Mutating an antibody Fv against a Methylocystaceae acylphosphatase

Target acylphosphatase: MRRKALRIIVSGRVQGVGFRAFLAHAAARLELSGFARNRGQDEVETLVAGEATALEDFARLARHGPPGARVESYREEEASAAEAGEAGFVVAPSV

Starting Fv: VH: QVQLVQSGAEVKKPGSSVKVSCKASGGTIRKLFISWVRQAPGQGLEWMGGILPSLGITNYAQKFQGRVTITADESTSTAYMELSSLRSEDTAVYYCAREQRSSSGLDFWGQGTLVTVSS VL: DIQMTQSPSSLSASVGDRVTITCRASQSINTYLNWYQQKPGKAPKLLIYAASKLQSGVPSRFSGSGSGTDFTLTISSLQPEDFATYYCQQGMGGEYTFGQGTKVEIK

Predicted complex (target, then binder):
């Protein structure tokens, strides 16, 4: 399988609503590696790597977010798989 | 070719619940995003929510949060939408639809299920 | 949520006319914009996805354009079977929302 990576940034009502835990759950079930973290006061950043179809499912889930979230903006860009690490998905320190 | 076949029309009293089924034939729903959209008579389209059955992850429109439950049974390739505390303004045709993986476009629709709420 | 406003709400046109329907999002939705046709008594049919991509089986007289907040559906030469209501739908964030619809009537 070809391994790809995405960096995704969502903003809006995305902090304090379980967003990073939601992404970690999705990533585990989709067998994706990487991280999620808060950025500033209103963003969540996630970098994920894995199989292309799994990344599409993950991106779709990130656009909706968990219950209580309100995604007001979404952007994604290609990233290197090395940035995501080799195994596991973690909630990383805020920046 | 996956087809989505919905359960038949229902007449309900205010305060009750309705559960509409959406069966995929010719394939499985396991890795499909399934959305539910309704349309009141003479009105536009309103997205209610959706599910990715393989993960059991649901998303609901804010308007329906707390009244709608969307589920799936992979063994029967069937998705369900249950709407509770029905009122007359919930009278509508309820559609299930498959979402395209990368675009969020709803490219296959069930035939629709009319739910009429009247006393 | 992201509100979608279609214009016009209805129009009348003759067979062969060029028809343009616009859709405006209350905030940027990039290219996560889809167009549907709905005929009376039937489920909606996807015409255009990702703002400009033609769905399989849809006649080439249908086209879409735009990105960000302003989007257009064009029918280059209206046919009798194009009498229908057209909806835009954003699929970017939070919850999906539809425009209120544009009813196209054949003169």
């Amino acid at each position: 399988m070809r391994r790809k990576a995405l960096r995704i940034i969502v903003s809006g009502r995305v902090q304090g609503v379980g967003f990073r835990a939601f992404l970690a759950h999705a990533a585990a079930r989709l067998e994706l590696s990487g991280f999620a973290r808060n950025r500033g006061q209103d963003e969540v950043e996630t970098l994920v790597a894995g199989e292309a179809t799994a990344l599409e499912d993950f991106a779709r889930l990130a656009r909706h977010g968990p219950p209580g979230a309100r995604v007001e903006s979404y952007r994604e860009e290609e990233a290197s798989a090395a940035e995501a690490g080799e195994a596991g998905f973690v909630v990383a320190p805020s920046v | 070719q996956v087809q989505l076949v919905q359960s038949g029309a229902e007449v309900k009293k205010p305060g009750s619940s309705v559960k509409v089924s959406c069966k995929a034939s010719g394939g499985t729903i396991r890795k499909l995003f399934i959305s539910w959209v309704r349309q009141a008579p003479g009105q536009g389209l309103e997205w209610m929510g959706g599910i990715l059955p393989s993960l059991g992850i649901t998303n609901y429109a804010q308007k329906f949060q707390g009244r709608v439950t969307i589920t799936a049974d992979e063994s029967t390739s069937t998705a369900y939408m249950e709407l509770s505390s029905l009122r007359s303004e919930d009278t509508a045709v309820y559609y299930c639809a498959r979402e395209q993986r990368s675009s969020s476009g709803l490219d296959f629709w069930g035939q629709g299920t009319l739910v009429t709420v009247s006393s | 949520d992201i509100q979608m406003t279609q214009s016009p709400s209805s129009l009348s046109a003759s067979v062969g006319d060029r028809v343009t329907i616009t859709c405006r999002a209350s905030q940027s939705i990039n290219t996560y914009l889809n167009w549907y046709q709905q005929k009376p008594g039937k489920a909606p049919k996807l015409l255009i996805y990702a703002a400009s991509k033609l769905q399989s089986g849809v006649p080439s007289r249908f086209s879409g354009s735009g990105s960000g907040t302003d989007f257009t559906l064009t029918i280059s030469s209206l046919q009798p079977e194009d009498f229908a209501t057209y909806y835009c739908q954003q699929g970017m964030g939070g919850e999906y929302t539809f425009g209120q619809g544009t009813k196209v009537e054949i003169k």

The site is mainly helical. The starting Fv meets hydrophobic target residues Phe22, Leu30 and Leu61, along with a polar run of Thr53, Glu56, Asp57, Arg60, Arg63 and His64, and reaches Glu72 on a strand. Every structure and binding outcome here is computed, and none is measured.

Numbering is sequential along each chain, not by an antibody scheme. Binder residues are marked heavy-chain or light-chain, and all others are the target's. Each step modifies, and is compared with, the best design so far, called the reference.

1. Light-chain Gly93Leu produces tighter predicted binding. The glycine in this CDR-L3 position only grazes target Arg63 and Val71, whereas leucine lies against Glu72 and Ser73. The added side chain probably buries strand surface that glycine leaves open. This variant becomes the reference.

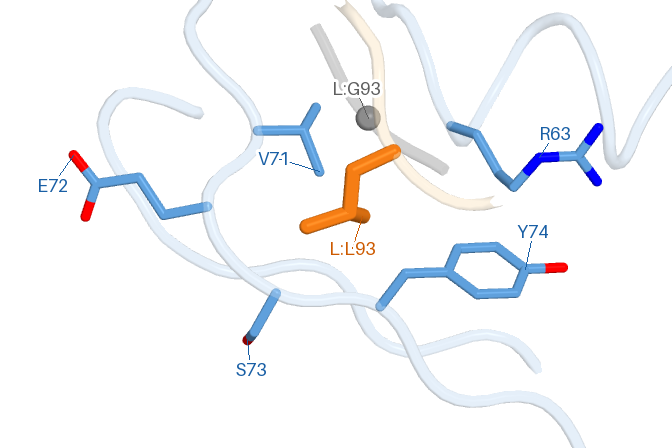
Light-chain Gly93Leu beside Arg63 and Val71 through Tyr74, with the old side chain gray, the new one orange and target residues blue. The close-ups each come from a single predicted structure, whose polar contacts are dashed; the text goes by what most predictions agree on, which may be fewer bonds.

2. Relative to the reference, heavy-chain Asn59Phe with light-chain Met92Tyr makes a better predicted binder. In CDR-H2, phenylalanine gives up a hydrogen bond to Arg60, stays against His64 and adds Phe22 and Leu61, a hydrophobic patch suited to an aromatic ring. The tyrosine retains a backbone hydrogen bond to Arg63, rests against Arg63 and Tyr74, and bonds to the Tyr74 backbone. Either mutation could be responsible, and both are kept.

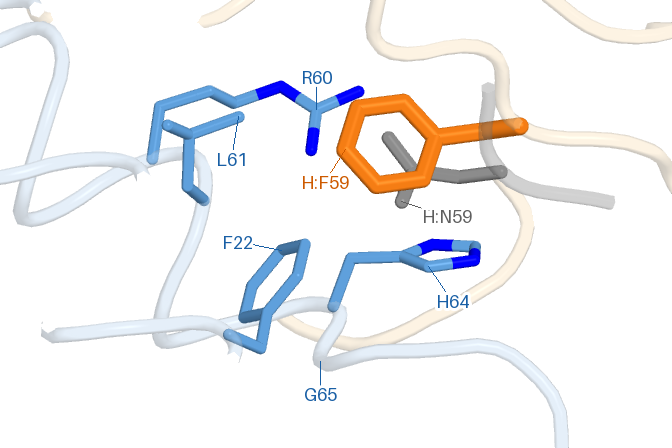
Heavy-chain Asn59Phe with target Phe22, Arg60, Leu61, His64 and Gly65.

3. Under heavy-chain Thr28Ser, the modelled interface becomes neither stronger nor weaker. Neither residue at this CDR-H1 position touches the target consistently, so the lost methyl group probably matters little. The reference stands.

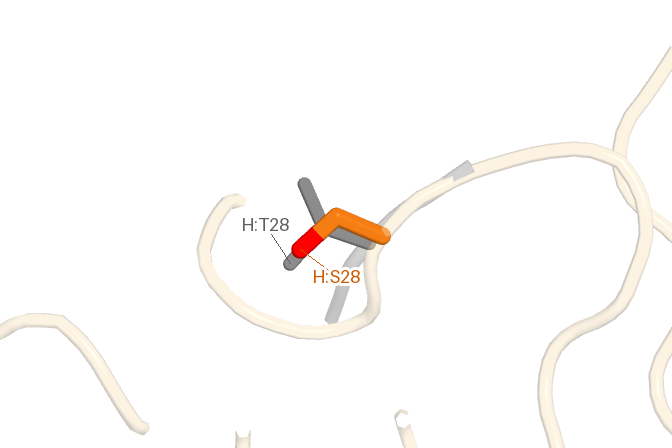
Heavy-chain Thr28Ser, with no target residue near enough to draw.

4. Heavy-chain Ser54His and Arg101Leu together produce weaker predicted binding. Histidine loses serine's backbone hydrogen bond to Arg29 and only brushes Asp57. In CDR-H3, the arginine lies along Thr53, Glu56 and Asp57, forming a salt bridge with the last. Leucine touches Asp57 and Arg60 but cannot pair charges. Either loss could matter, and the pair is dropped.

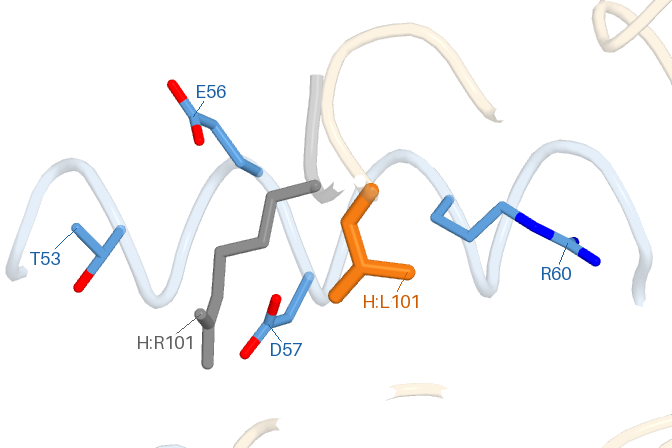
Heavy-chain Arg101Leu with target Thr53, Glu56, Asp57 and Arg60.

5. Heavy-chain Ser54Thr makes an equivalent predicted binder. The hydrogen bond to Arg29 comes from the binder's backbone and survives this small side-chain change. The reference stays.

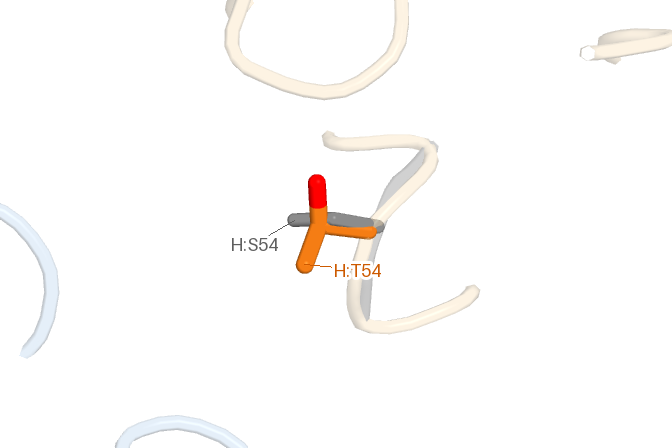
Heavy-chain Ser54Thr, with no target residue within drawing range.

6. Under light-chain Tyr92Ile and Gly94Pro, the interface is expected to become far weaker. The variant has no reliably modelled placement, so its contacts are unknown. In the reference, the tyrosine engages Arg63 and Tyr74, while the glycine backbone bonds to Arg63 and His64. Isoleucine lacks the ring and hydroxyl, and proline restricts the backbone and removes its amide hydrogen, so both could disturb CDR-L3. Neither is kept.

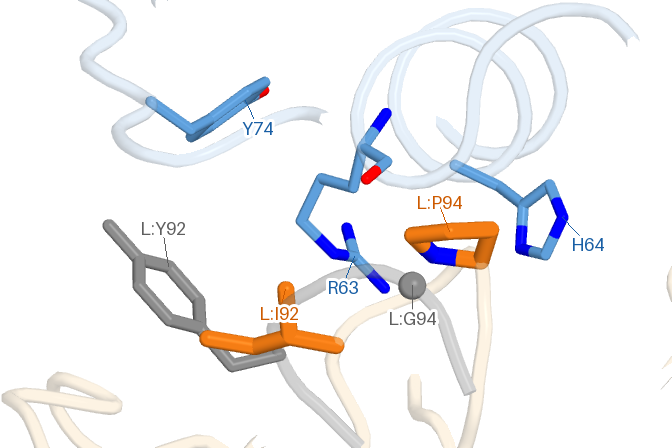
Light-chain Tyr92Ile and Gly94Pro, laid onto the earlier design's pose, with target Arg63, His64 and Tyr74.

7. Heavy-chain Arg101Ile produces much weaker predicted binding. Isoleucine touches only Glu56, giving up Thr53 and the Asp57 salt bridge. This lone mutation suggests that the acidic patch needs a long, positive side chain, as step 4 also hints. Arginine stays.

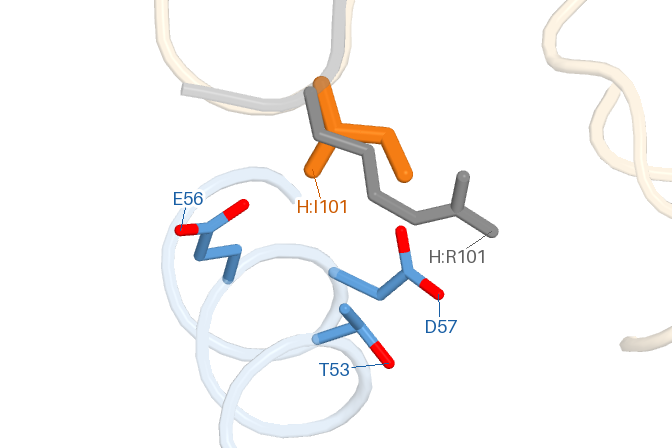
Heavy-chain Arg101Ile with target Thr53, Glu56 and Asp57.

8. Heavy-chain Phe59Asn with light-chain Gly94Pro makes a poorer predicted binder. Asparagine hydrogen-bonds to His64 but leaves Phe22 and Leu61. Proline sits against Arg63 and His64 without glycine's backbone bonds, and heavy-chain Glu99 loses its salt bridge to Arg60. The new contacts apparently do not repay these losses, and both mutations are discarded.

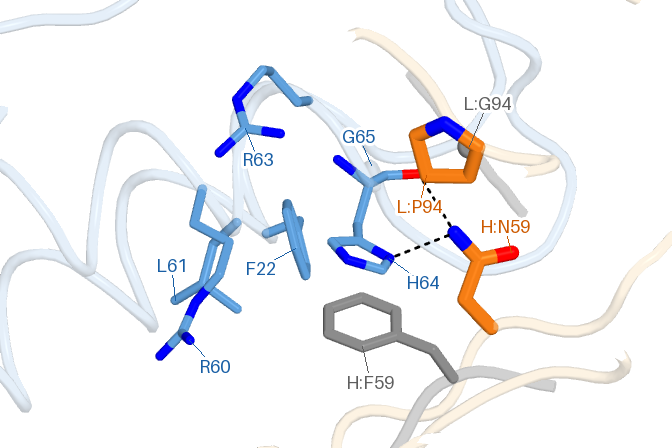
Heavy-chain Phe59Asn and light-chain Gly94Pro with target Phe22, Arg60, Leu61, Arg63, His64 and Gly65.

9. Under heavy-chain Ile57Leu and light-chain Tyr96His, the modelled interface becomes stronger. Leucine covers Phe22 and Leu61, as isoleucine does. Histidine keeps tyrosine's hydrogen bond to Arg60 but no longer rests against it. These contacts do not explain the gain, though a subtler improvement in fit is possible. Both mutations enter the reference.

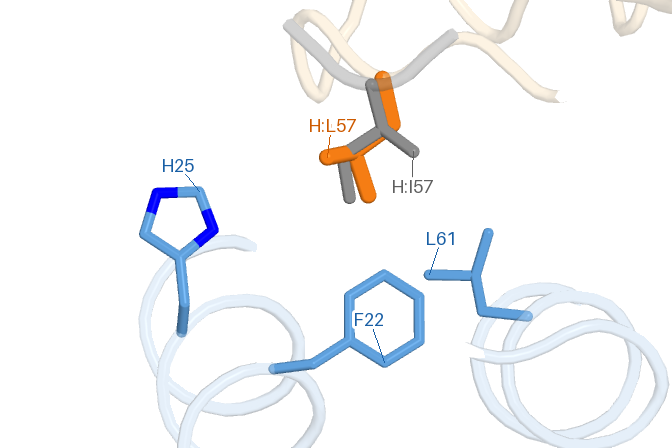
Heavy-chain Ile57Leu with target Phe22, His25 and Leu61.

10. Heavy-chain Leu57Gln and light-chain Gly94Asn produce weaker predicted binding. Glutamine holds Leu61 but loses Phe22, as does the neighboring heavy-chain Phe59. Asparagine touches His64 in place of glycine's backbone bonds to Arg60 and Arg63. A polar group on the hydrophobic patch and an altered loop backbone are both plausible costs. The reference is unchanged.

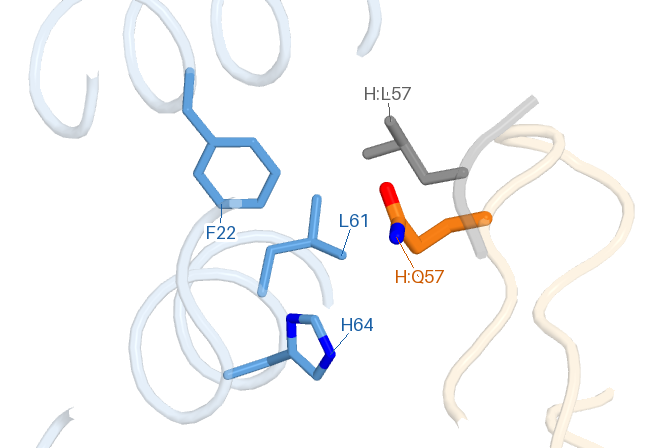
Heavy-chain Leu57Gln with target Phe22, Leu61 and His64.

11. Heavy-chain Arg101Gly with light-chain Tyr32Leu and Gly94Asn makes a far poorer predicted binder. The new glycine bonds to Arg63 through its backbone but abandons Thr53, Glu56 and Asp57. Leucine preserves tyrosine's contact with Arg63, and asparagine again forfeits the backbone bonds. Losing arginine fits step 7, though the effects cannot be separated here. None is kept.

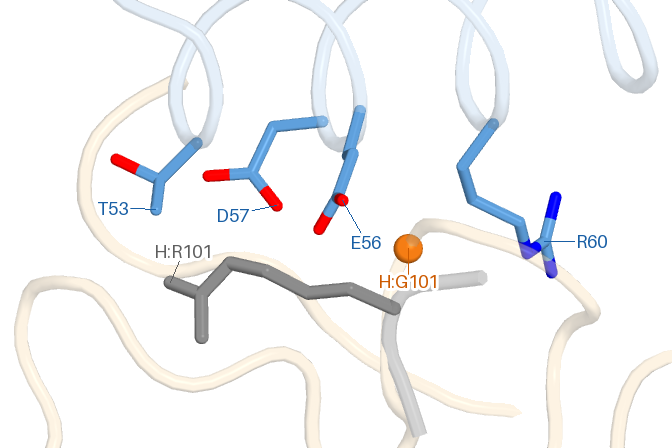
Heavy-chain Arg101Gly with target Thr53, Glu56, Asp57 and Arg60.

12. Under heavy-chain Phe33Leu and Phe59Trp, the predicted interface becomes much weaker. Leucine still meets Arg60. Tryptophan retains Leu61 and His64 and bonds to the Gly65 backbone, but loses Phe22. The larger ring may fit poorly, or the smaller leucine may cover Arg60 less well. Both phenylalanines stay.

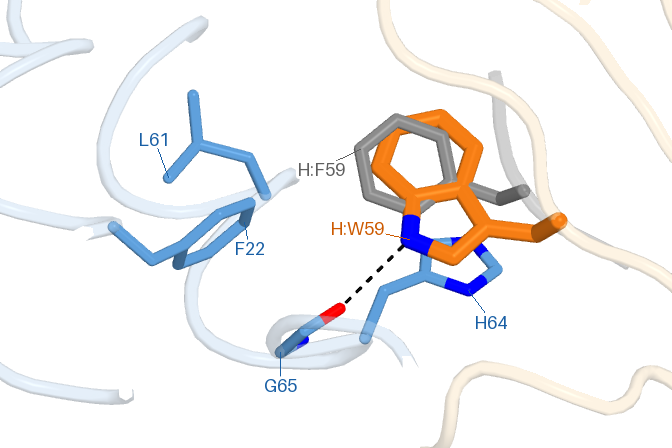
Heavy-chain Phe59Trp with target Phe22, Leu61, His64 and Gly65.

13. Heavy-chain Thr28Ser with light-chain Ser52Asn and Glu95Pro produces tighter predicted binding. None of the new residues contacts the target steadily, and of the old ones only the glutamate skims His64. Elsewhere, heavy-chain Leu57 gains His25, light-chain Leu93 regains Arg63 and light-chain His96 bonds to His64, while heavy-chain Leu55 loses a backbone bond to Arg29. Proline may help shape CDR-L3, but it is not tested alone. All three are carried forward.

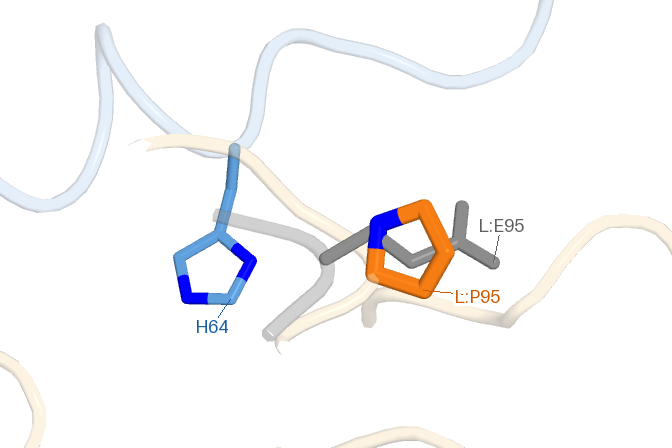
Light-chain Glu95Pro with target His64.

14. Heavy-chain Phe59Gln makes a poorer predicted binder than the reference. Glutamine stays against His64 and hydrogen-bonds to Arg60 and the backbones of Leu61 and Gly65, but gives up the ring's nonpolar contact with Phe22 and Leu61. Covering that patch seems worth more than the added polar bonds. Phenylalanine is retained.

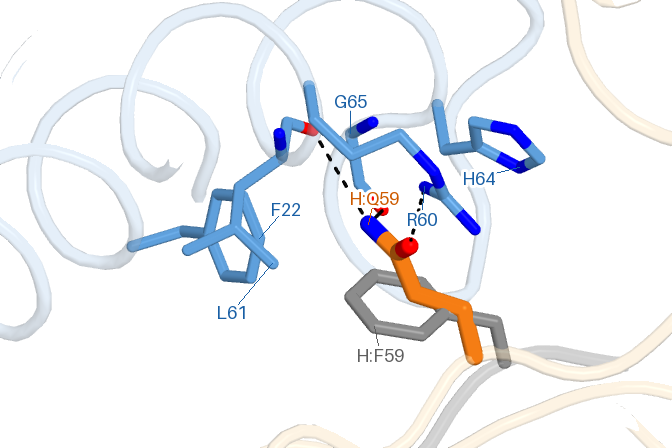
Heavy-chain Phe59Gln with target Phe22, Arg60, Leu61, His64 and Gly65.

15. Under heavy-chain Phe59Ser and light-chain Gly91Trp, the interface is expected to become far weaker. Serine reaches only His64, leaving Phe22, Leu61 and Gly65. Tryptophan keeps glycine's backbone bond to Arg63 and also leans on that residue. The uncovered patch echoes step 14, although the added bulk may contribute. Both are dropped.

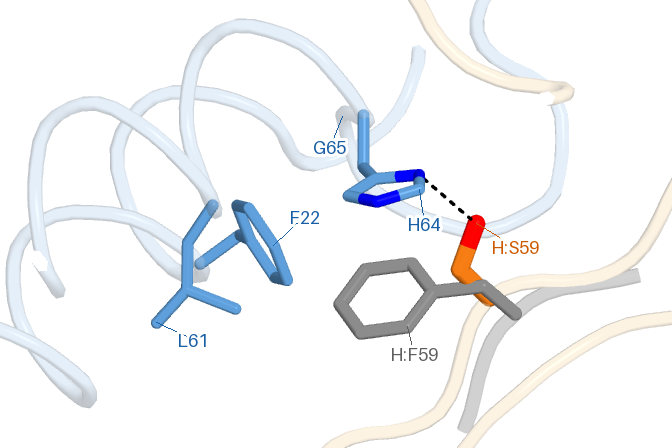
Heavy-chain Phe59Ser with target Phe22, Leu61, His64 and Gly65.

16. Heavy-chain Phe59Trp and Ser102Trp with light-chain Leu93Trp produce much weaker predicted binding. Heavy-chain Trp59 keeps phenylalanine's partners and bonds to the Gly65 backbone, while heavy-chain Trp102 just grazes Glu56 where serine has no steady contact. Light-chain Trp93 trades Arg63 for Ser73 and Tyr74. Heavy-chain Leu57 loses His25 and Leu61, and heavy-chain Leu55 shifts from Leu30 to Leu61, so the large rings may displace their neighbors. The reference stands.

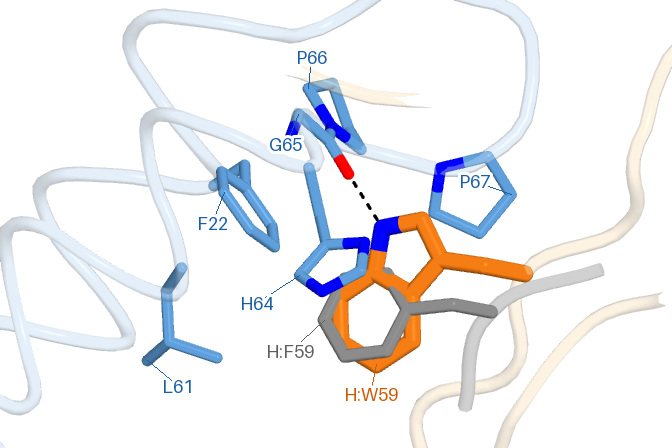
Heavy-chain Phe59Trp with target Phe22, Leu61 and His64 through Pro67.

17. Heavy-chain Ser104Glu makes a far poorer predicted binder. Glutamate replaces serine's hydrogen bond to Arg63 with a salt bridge and also touches Arg60. However, heavy-chain Glu99 loses hydrogen bonds to Arg60 and His64, and light-chain Gly91 loses its bond to Arg63. The longer, charged side chain seems to disrupt a network worth more than the new charge pair. Serine stays.

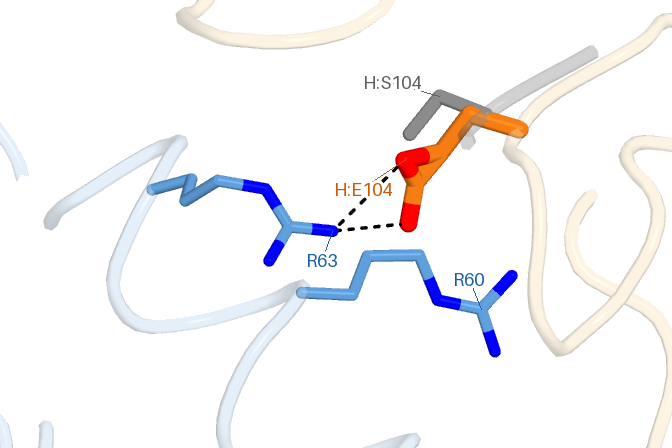
Heavy-chain Ser104Glu with target Arg60 and Arg63.

The best design comes from step 13, with a confidently modelled interface and far better predicted binding than the start. It carries heavy-chain Thr28Ser, Ile57Leu and Asn59Phe, and light-chain Ser52Asn, Met92Tyr, Gly93Leu, Glu95Pro and Tyr96His.

Final Fv: VH: QVQLVQSGAEVKKPGSSVKVSCKASGGSIRKLFISWVRQAPGQGLEWMGGILPSLGLTFYAQKFQGRVTITADESTSTAYMELSSLRSEDTAVYYCAREQRSSSGLDFWGQGTLVTVSS VL: DIQMTQSPSSLSASVGDRVTITCRASQSINTYLNWYQQKPGKAPKLLIYAANKLQSGVPSRFSGSGSGTDFTLTISSLQPEDFATYYCQQGYLGPHTFGQGTKVEIK

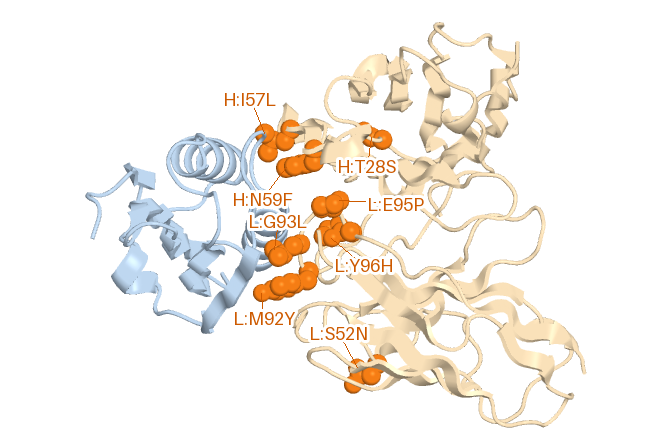
The final complex, with the target pale blue, the binder pale orange and side chains that differ from the start as orange spheres.

Against this target, the predictions favor nonpolar cover for Phe22 and Leu61, supplied by heavy-chain Leu57 and Phe59, and a long, positive side chain beside Glu56 and Asp57, supplied by heavy-chain Arg101. Along the target strand they favor light-chain Leu93, with light-chain Tyr92 reaching Tyr74. Around Arg60, Arg63 and His64, the preferred design uses hydrogen bonds from heavy-chain Glu99 and Ser104, light-chain His96, and the backbones of light-chain Gly91 and Gly94.

The clearest changes to avoid, each predicted to weaken binding on its own, are glutamine at heavy-chain 59, isoleucine at heavy-chain 101 and glutamate at heavy-chain 104. Added tryptophans and replacements of light-chain Gly94 also fare badly, though they appear only in combinations. A new hydrogen bond or salt bridge is not expected to help if it costs hydrophobic cover or the bonds around it.